# Reshaping a nanobody against a bacterial Pleckstrin homology domain

The surface this nanobody covers is a helix and a neighbouring strand, where exposed leucines sit among acidic and polar side chains. It belongs to a bacterial Pleckstrin homology domain-containing protein from Bacillales. All structures and binding effects described here are computed, not measured.

Target sequence: MSVQVVLEDTELILDISGWTSITTLKRKIKIPYNSVVEVQTGSFKFPLTSIKRTGITTLDYKAGIFLIDGKKHFLTYHEDNKVIILSLKENEFDKVVIESEDPEQLANNILLRCSSLK

Starting nanobody: EVQLLESGGGLVQPGGSLRLSCAASGFIDDSDEMSWVRQAPGKGPEWVSGIRWSGGTTYYADSVKGRFTISRDNSKNTLYLQMNSLRAEDTAVYYCARARRVRNRYRFGYRGQGTLVTVSS

The predicted pose of the binder on its target:
């Protein structure tokens, strides 16, 4: 089960379904575009110092809420090399890391809606 | 400041072709990604295609794969979009944009007024 990204007019919505929503205790995460300070694509390194708040951690799957370097992360991915990383301000999460079949397309469509990244 | 000027739009029948140009004044860094974006009437903006200025790696939205080709001419500082097999859903104002890429981080800017493409019988 996975997270679906929905691009609304003023915010993106992470629509969390199936087992992932149970393990994270979240069904939707709302991220106003003006809260996005940076969008990255590619790989995310999961540090040994990560502290799991809730969710699942296996060799091939990270899903949940983690404290990493003092910053609250929402993670959901199988492979760490096909992800999009959102750095946020004024949101319950400091970073959101989600897998995407096409990270470049998703990143570009988010960036088109973000006035704070001009 | 780089200025971007789009041209080449027009009215074309379904199945037809158009080639868009984007003339850039100023320096385009090897780390930049140049993109085409479009906005149809009453819809939000949609990223269409991108090209890394260094190495020439190209990217396409699913809606245009196999029909559109992005390219560049460094000697003319110009970005192109070849649009084939055009459909009514491709009707939009097309803008070129520069994405500043430092490592894996992106920023966009829109320049110019765009060029209108209308696909209609």
């Amino acid at each position: 089960m996975s997270v679906q990204v929905v691009l609304e007019d003023t915010e993106l919505i992470l629509d969390i379904s199936g087992w992932t929503s149970i393990t994270t205790l979240k069904r939707k995460i709302k991220i106003p575009y003006n809260s996005v300070v940076e969008v990255q694509t590619g790989s995310f390194k999961f540090p040994l110092t990560s502290i799991k708040r809730t969710g699942i951690t296996t060799l091939d799957y990270k899903a949940g809420i983690f404290l990493i370097d003092g910053k609250k992360h929402f993670l959901t991915y199988h492979e760490d090399n096909k992800v999009i990383i959102l750095s946020l301000k004024e949101n319950e999460f400091d970073k959101v890391v989600i897998e995407s079949e096409d990270p470049e397309q998703l990143a570009n469509n988010i960036l088109l809606r973000c006035s704070s990244l001009k | 400041e780089v200025q971007l000027l789009e041209s080449g739009g027009g009215l074309v029948q379904p199945g037809g072709s158009l080639r868009l140009s984007c003339a850039a004044s100023g320096f385009i860094d090897d780390s930049d990604e140049m993109s085409w974006v479009r906005q149809a009437p009453g819809k939000g903006p949609e990223w269409v295609s991108g090209i890394r200025w260094s190495g020439g790696t190209t990217y396409y939205a699913d809606s245009v794969k196999g029909r559109f080709t992005i390219s560049r001419d460094n000697s003319k500082n110009t970005l192109y979009l070849q649009m084939n097999s055009l459909r009514a859903e491709d009707t939009a104002v097309y803008y070129c944009a520069r994405a500043r890429r430092v490592r894996n981080r992106y920023r966009f800017g829109y320049r110019g007024q765009g060029t209108l493409v209308t696909v209609s019988s």

Numbering is sequential along each chain and follows no antibody scheme. The binder's framework lies against the helix, while its third binding loop, CDR3, reaches the strand. Each variant is compared with the template, the best design so far, which stays in place unless a variant beats it.

## F108R

The binder's Phe108, in CDR3, has no steady target contact. Relative to the template, is F108R predicted to be a tighter or a looser binder?

Prediction: Neither; affinity roughly matches the template.

Arg108 rests against target Leu112, but the added contact brings no evident gain, so Phe108 stays.

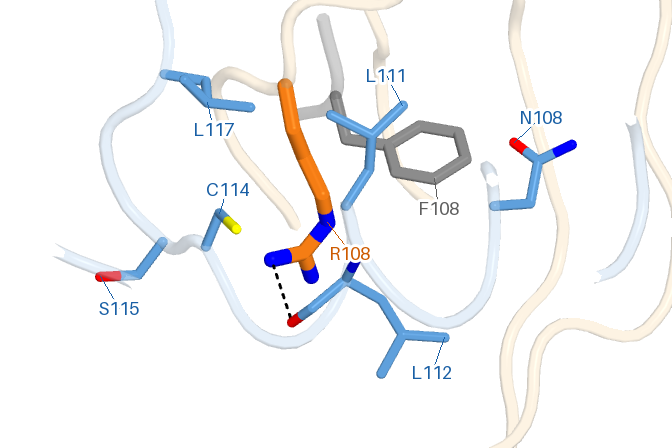
F108R near target Leu111 and Leu112, with the old side chain in gray, the new one in orange and target residues in blue. In every panel, a dashed line is a polar contact in that particular model; the text follows the consensus of the predictions, so the two can differ.

## R52L

The binder's Arg52, in CDR2, makes no lasting contact with the target. With R52L, is modelled binding tightened or loosened?

Prediction: Loosened, by the look of it.

The variant has no reliably placed binding pose. Direct contacts do not explain the loss.

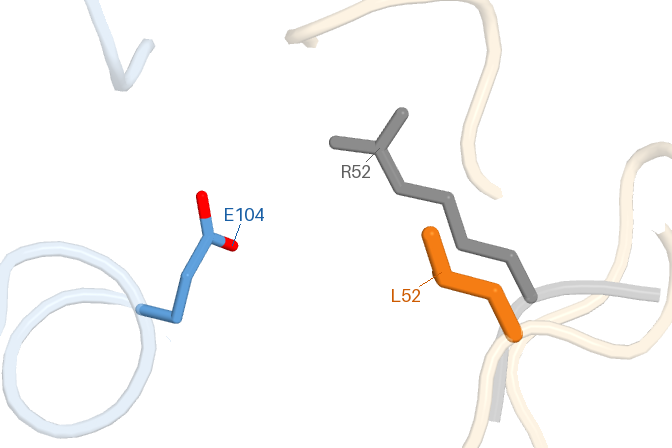
R52L beside target Glu104.

## N104V

In CDR3, the binder's Asn104 lies against target Thr41 and hydrogen-bonds to its backbone through both backbone and side chain. If N104V were the only difference, would predicted binding remain the same?

Prediction: No, it would decrease.

The docking becomes uncertain. Valine's side chain cannot hydrogen-bond, which probably weakens the hold on the strand.

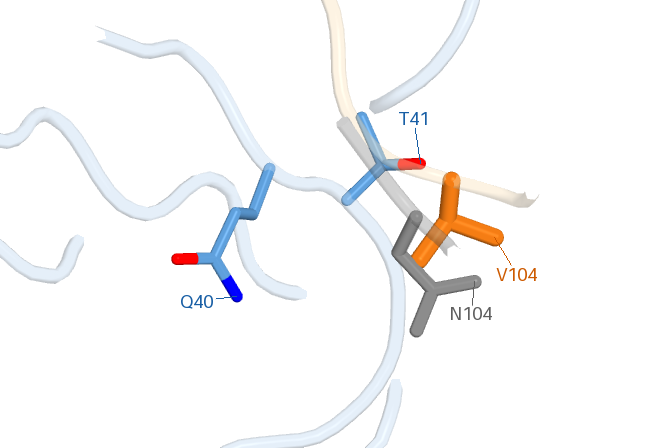
N104V with target Gln40 and Thr41.

## N104L and R105G

While the binder's Asn104 holds target Thr41, its neighbour Arg105 leans on target Glu38 and Gln40, forming a salt bridge with the glutamate. Do N104L and R105G together hurt computed binding?

Prediction: Yes, they hurt it.

No trustworthy arrangement emerges. Losing the amide, the positive charge or both could be responsible.

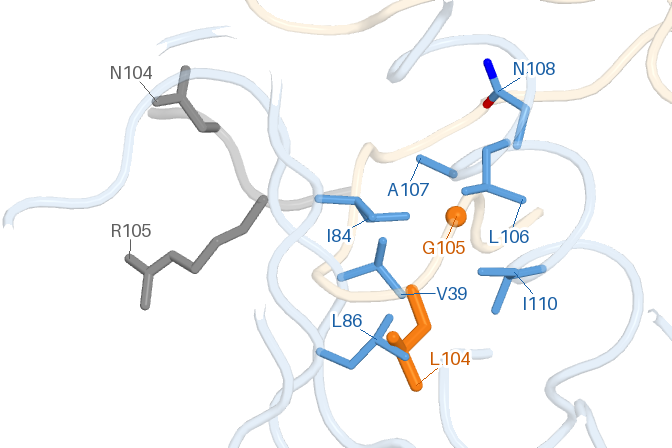
N104L and R105G overlaid on the template's pose, with target residues including Val39, Ala107 and Asn108.

## E33R and R101N

The binder's Glu33, in CDR1, sits near the like-charged target Glu104. Its Arg101, in CDR3, grazes that glutamate and target Thr41. Up, down or flat: predicted binding after E33R and R101N?

Prediction: Flat.

Arg33 forms a salt bridge with target Glu104, while Asn101 finds no steady partner. Backbone hydrogen bonds from binder Asn104 to target Thr41, and from binder Tyr106 to target Val39, disappear. Gains and losses may cancel, and neither change is kept.

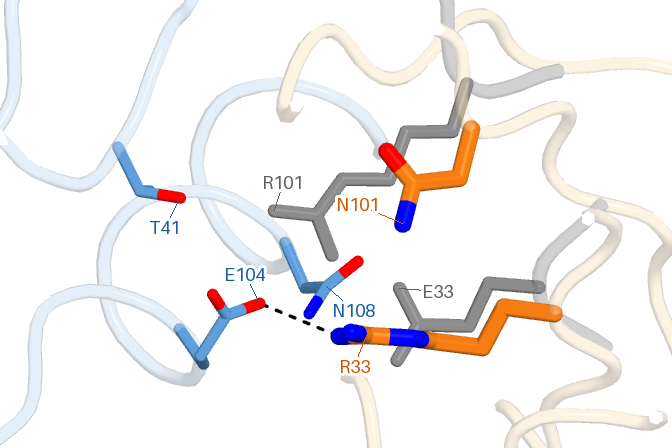
E33R and R101N with target Thr41, Glu104 and Asn108.

## G109M

The binder's Gly109, in CDR3, has no consistent target contact. What is the expected affinity change for G109M?

Prediction: An increase.

Met109 has no steady contact either, so contacts do not explain the gain. Replacing flexible glycine may help the loop hold its shape. G109M joins the template.

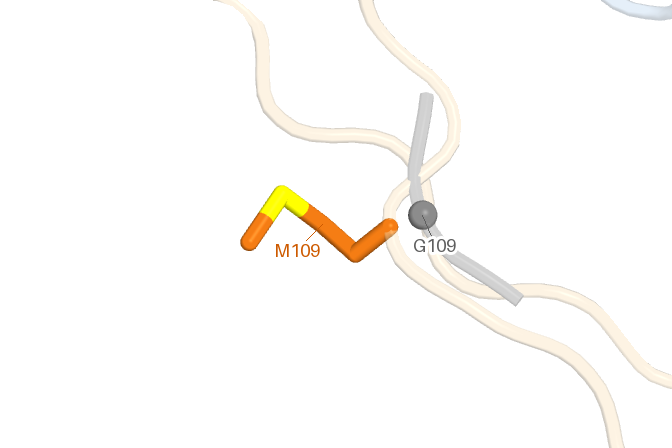
G109M, with no target residue close enough to draw.

## N104Y and R107N

In this template, binder Asn104 only brushes target Val39 and Gln40, and binder Arg107, also in CDR3, has no stable partner. Is the variant with N104Y and R107N predicted to bind more tightly or more loosely?

Prediction: Much more loosely.

The complex cannot be modelled with confidence. Tyrosine may be too bulky for the asparagine's place, though either change could contribute.

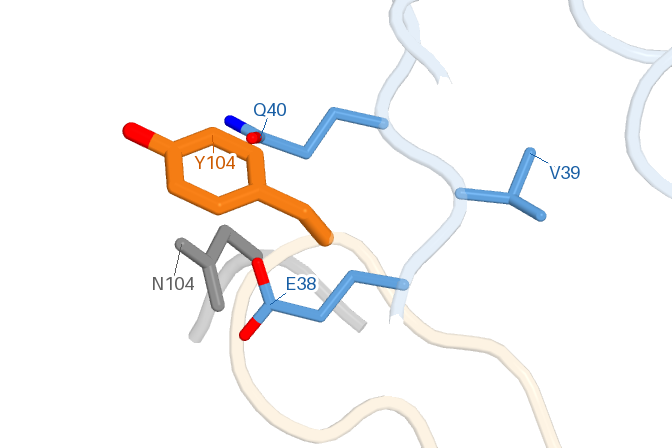
N104Y overlaid on the template's pose, near target Glu38, Val39 and Gln40.

## R105Y

The binder's Arg105 now rests against target Glu38. With R105Y, is computed binding tightened or loosened?

Prediction: Loosened, it appears.

The binder's placement is uncertain. A neutral aromatic ring presumably suits this acidic spot less well than a flexible, positive side chain.

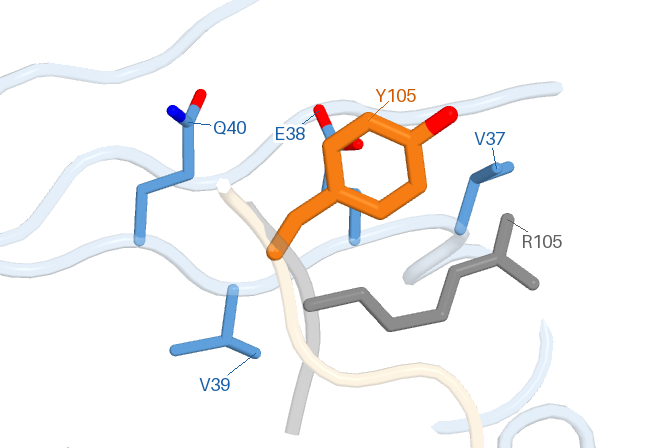
R105Y along the target strand from Val37 to Gln40.

## F108I

The binder's Phe108 lightly touches target Leu111. If F108I were the only difference, would modelled binding remain the same?

Prediction: No, it would decrease sharply.

No dependable pose results, and so faint a contact hardly explains that. Isoleucine branches right beside the backbone and may disturb the shape of CDR3.

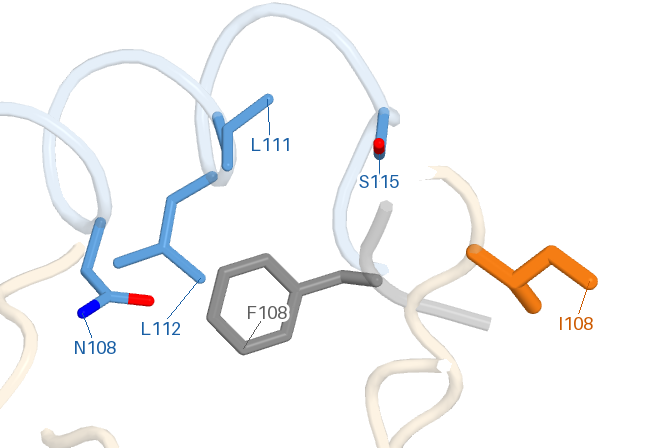
F108I overlaid on the template's pose, near target Leu111 and Leu112.

## Y106F

The binder's Tyr106, in CDR3, hydrogen-bonds to target Glu104 and presses against target Leu111. Does Y106F hurt predicted binding?

Prediction: No, it helps.

Phe106 nestles against target Thr41, Asn108 and Leu111, and binder Asn104 regains a hydrogen bond to the backbone of target Thr41. Without its hydroxyl, the ring seems to fit better between strand and helix. Y106F is carried forward with G109M.

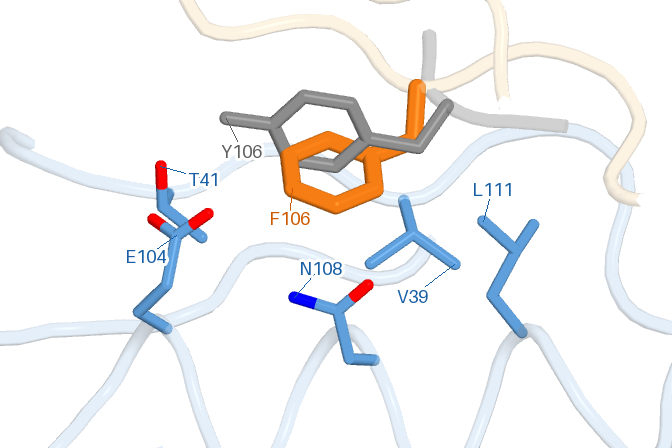
Y106F among target Val39, Thr41, Glu104, Asn108 and Leu111.

## N104V alongside Phe106

The binder's Asn104 again bonds to target Thr41 through backbone and side chain. Up, down or flat: computed binding after N104V on this template?

Prediction: Far down.

The variant lacks a convincing pose. As on the starting design, the missing amide is a likely cause.

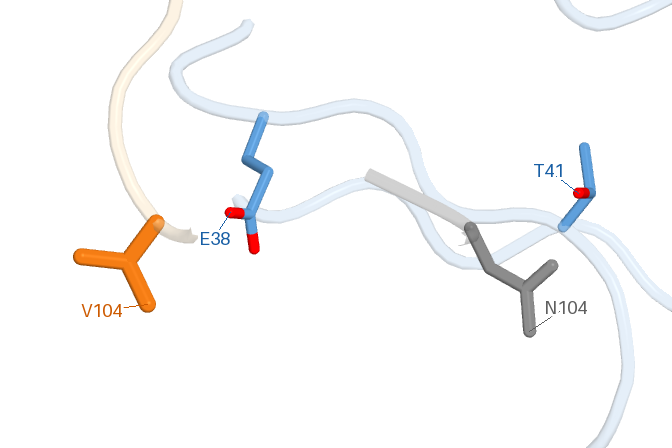
N104V overlaid on the template's pose, with target Glu38 and Thr41.

## E33V and F106S

Binder Glu33 remains near target Glu104, and binder Phe106 contacts target Thr41, Asn108 and Leu111. What affinity change is expected from E33V with F106S?

Prediction: A large decrease.

No reliable contacts can be assigned. Small, polar serine probably cannot fill the ring's space, but the valine may share the blame.

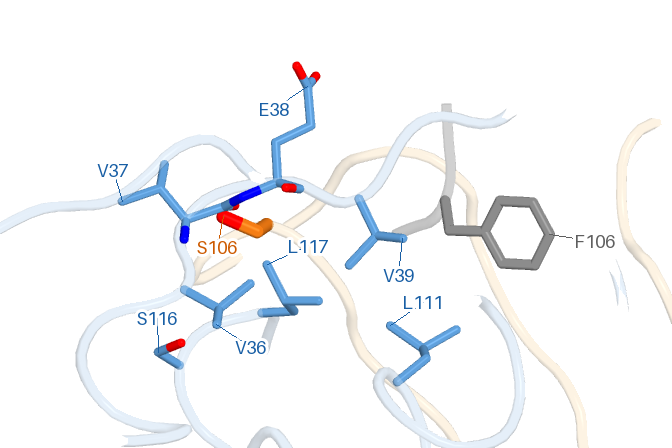
F106S overlaid on the template's pose, with target residues including Val39 and Leu111.

## S35H and N104V

The binder's Ser35, in CDR1, has no regular target contact, while its Asn104 holds target Thr41. Is the variant with S35H and N104V a tighter or a looser predicted binder than the template?

Prediction: Much looser.

The binding geometry is unresolved. N104V alone already causes a large predicted loss, so this says little about histidine.

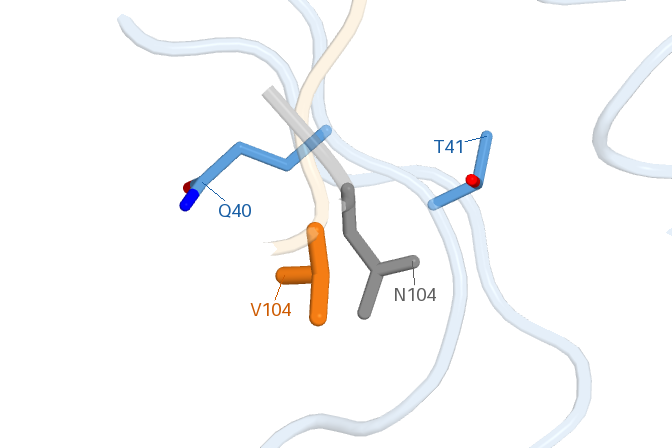
N104V beside target Gln40 and Thr41.

## E33I

The binder's Glu33 holds a negative charge close to that of target Glu104. With E33I, is modelled binding tightened or loosened?

Prediction: Greatly loosened, by the look of it.

The binder finds no well-defined position. Removing a like charge is evidently not enough; these polar surroundings may call for a side chain that can hydrogen-bond.

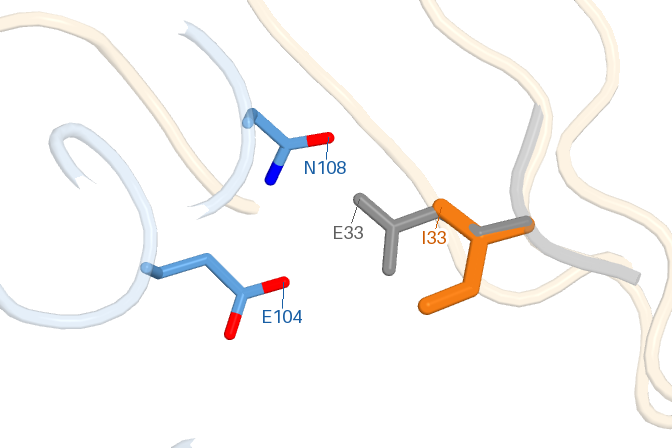
E33I overlaid on the template's pose, near target Glu104 and Asn108.

## E33M and R101L

In this template, target Glu104 lies near binder Glu33 and forms a salt bridge with binder Arg101. If E33M and R101L were the only differences, would predicted binding remain the same?

Prediction: No, it would fall steeply.

No credible complex emerges. The pair removes the salt bridge and offers hydrophobic groups to an acid, a plausible cause that cannot be pinned on either change alone.

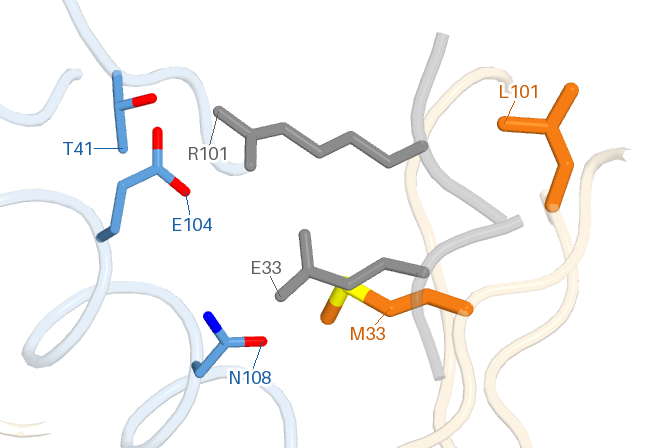
E33M and R101L with target Thr41, Glu104 and Asn108.

## F108V and M109L

Binder Phe108 now lies against target Leu117, while binder Met109 has no persistent contact. Do F108V and M109L hurt computed binding?

Prediction: Yes, badly.

The pose is again doubtful. Valine branches beside the backbone as isoleucine does, suggesting the same problem as F108I, although the effect of M109L is not isolated.

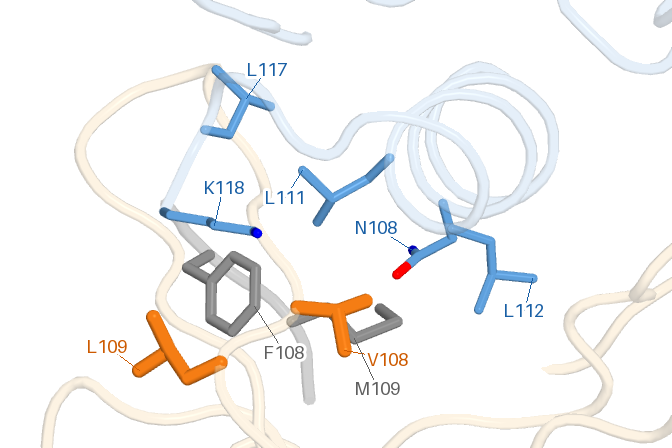
F108V and M109L overlaid on the template's pose, near target Leu111, Leu112 and Leu117.

## R105E

The binder's Arg105 lies across target Glu38 and Gln40, with a salt bridge to the former. Up, down or flat: modelled binding after R105E?

Prediction: Sharply down.

The variant cannot be placed reliably. Reversing the charge probably turns attraction to target Glu38 into repulsion.

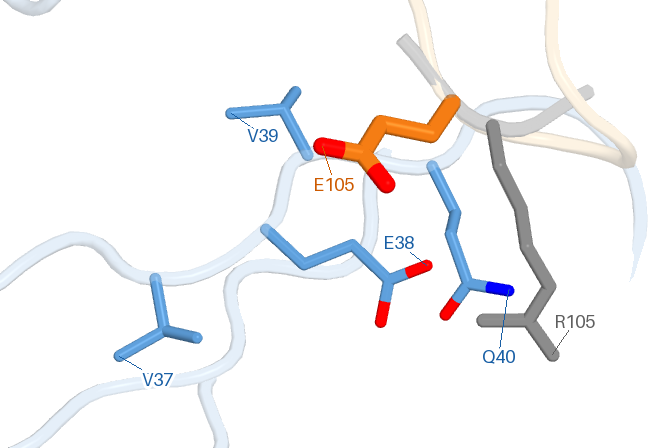
R105E with target Val37, Glu38, Val39 and Gln40.

## N104Y

The binder's Asn104 sits against target Thr41, hydrogen-bonded to its backbone. What is the expected affinity change for N104Y alone?

Prediction: A decrease.

Tyr104 merely skims target Val39, Gln40 and Thr41, without those hydrogen bonds. Binder Arg105 also loses its packing with target Gln40, and binder Phe106 with target Asn108. The larger ring seems to unseat the neighbouring stretch of loop.

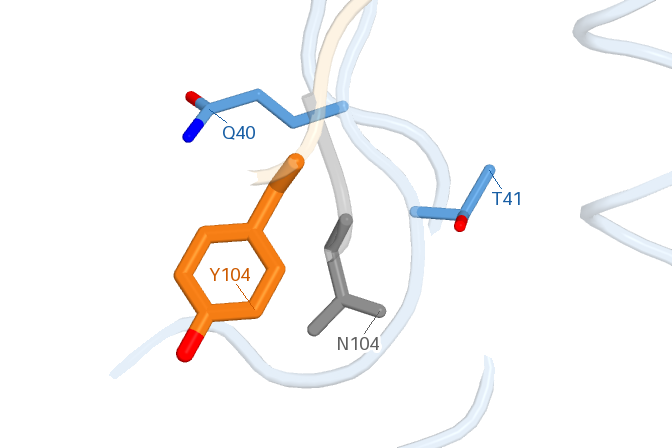
N104Y beside target Gln40 and Thr41.

## E33Q and F108K

Binder Glu33 sits near the like-charged target Glu104, and binder Phe108 rests on target Leu117. Is the variant with E33Q and F108K predicted to bind more tightly or more loosely?

Prediction: Much more tightly.

Gln33 hydrogen-bonds to target Asn108, and binder Phe106 gains packing against target Val39. Glutamine plausibly relieves repulsion while staying polar. Lys108 lands near target Lys118, a like charge with no obvious benefit, but no variant separates the two changes. Both are kept.

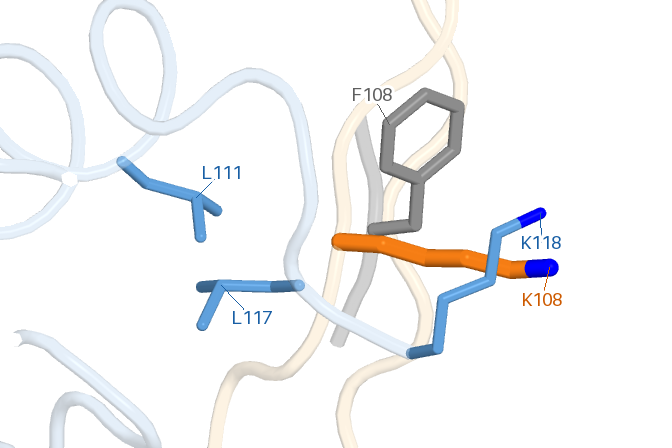
F108K near target Leu111, Leu117 and Lys118.

## E33Q, Y106F, F108K and G109M together

The best design of the series carries these four changes. Its predicted binding is far better than the starting nanobody's, and its interface is modelled with confidence.

Final nanobody: EVQLLESGGGLVQPGGSLRLSCAASGFIDDSDQMSWVRQAPGKGPEWVSGIRWSGGTTYYADSVKGRFTISRDNSKNTLYLQMNSLRAEDTAVYYCARARRVRNRFRKMYRGQGTLVTVSS

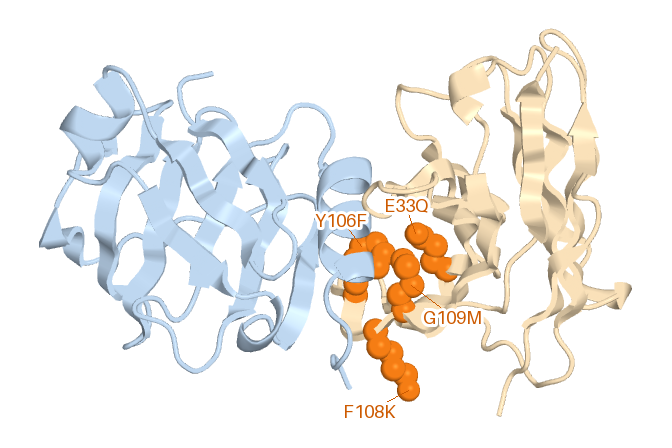
The whole final complex, with the target in pale blue, the binder in pale orange and side chains that differ from the start as orange spheres.

## What this target wants from a binder

Along the strand, the predictions favor a CDR3 that combines backbone hydrogen bonds with well-matched side chains. A compact amide at binder position 104 bonds to the backbone of target Thr41. Binder Arg105 pairs with target Glu38, joined in the final design by Arg107. At binder position 106, a phenylalanine ring fits among target Val39, Asn108 and Leu111 and is preferred to tyrosine.

Along the helix, the modelled interface covers target Leu112 with the binder's hydrophobic Val37, Pro45 and Met109. Binder Trp47 lies over target Gln105, Asn108 and Asn109, although no variant tests the framework. Around target Glu104, the favored arrangement is polar, with a salt bridge from binder Arg101 and a neutral Gln33 nearby.

The predictions argue against hydrophobic or bulky replacements for the binder's Asn104, losing or reversing the charge at 105, and hydrophobic residues at 33. Serine at 106 also looks unfavorable, though it appears only in a pair. At binder position 108, they allow phenylalanine or a long, flexible arginine or lysine, and disfavor side chains that branch beside the backbone.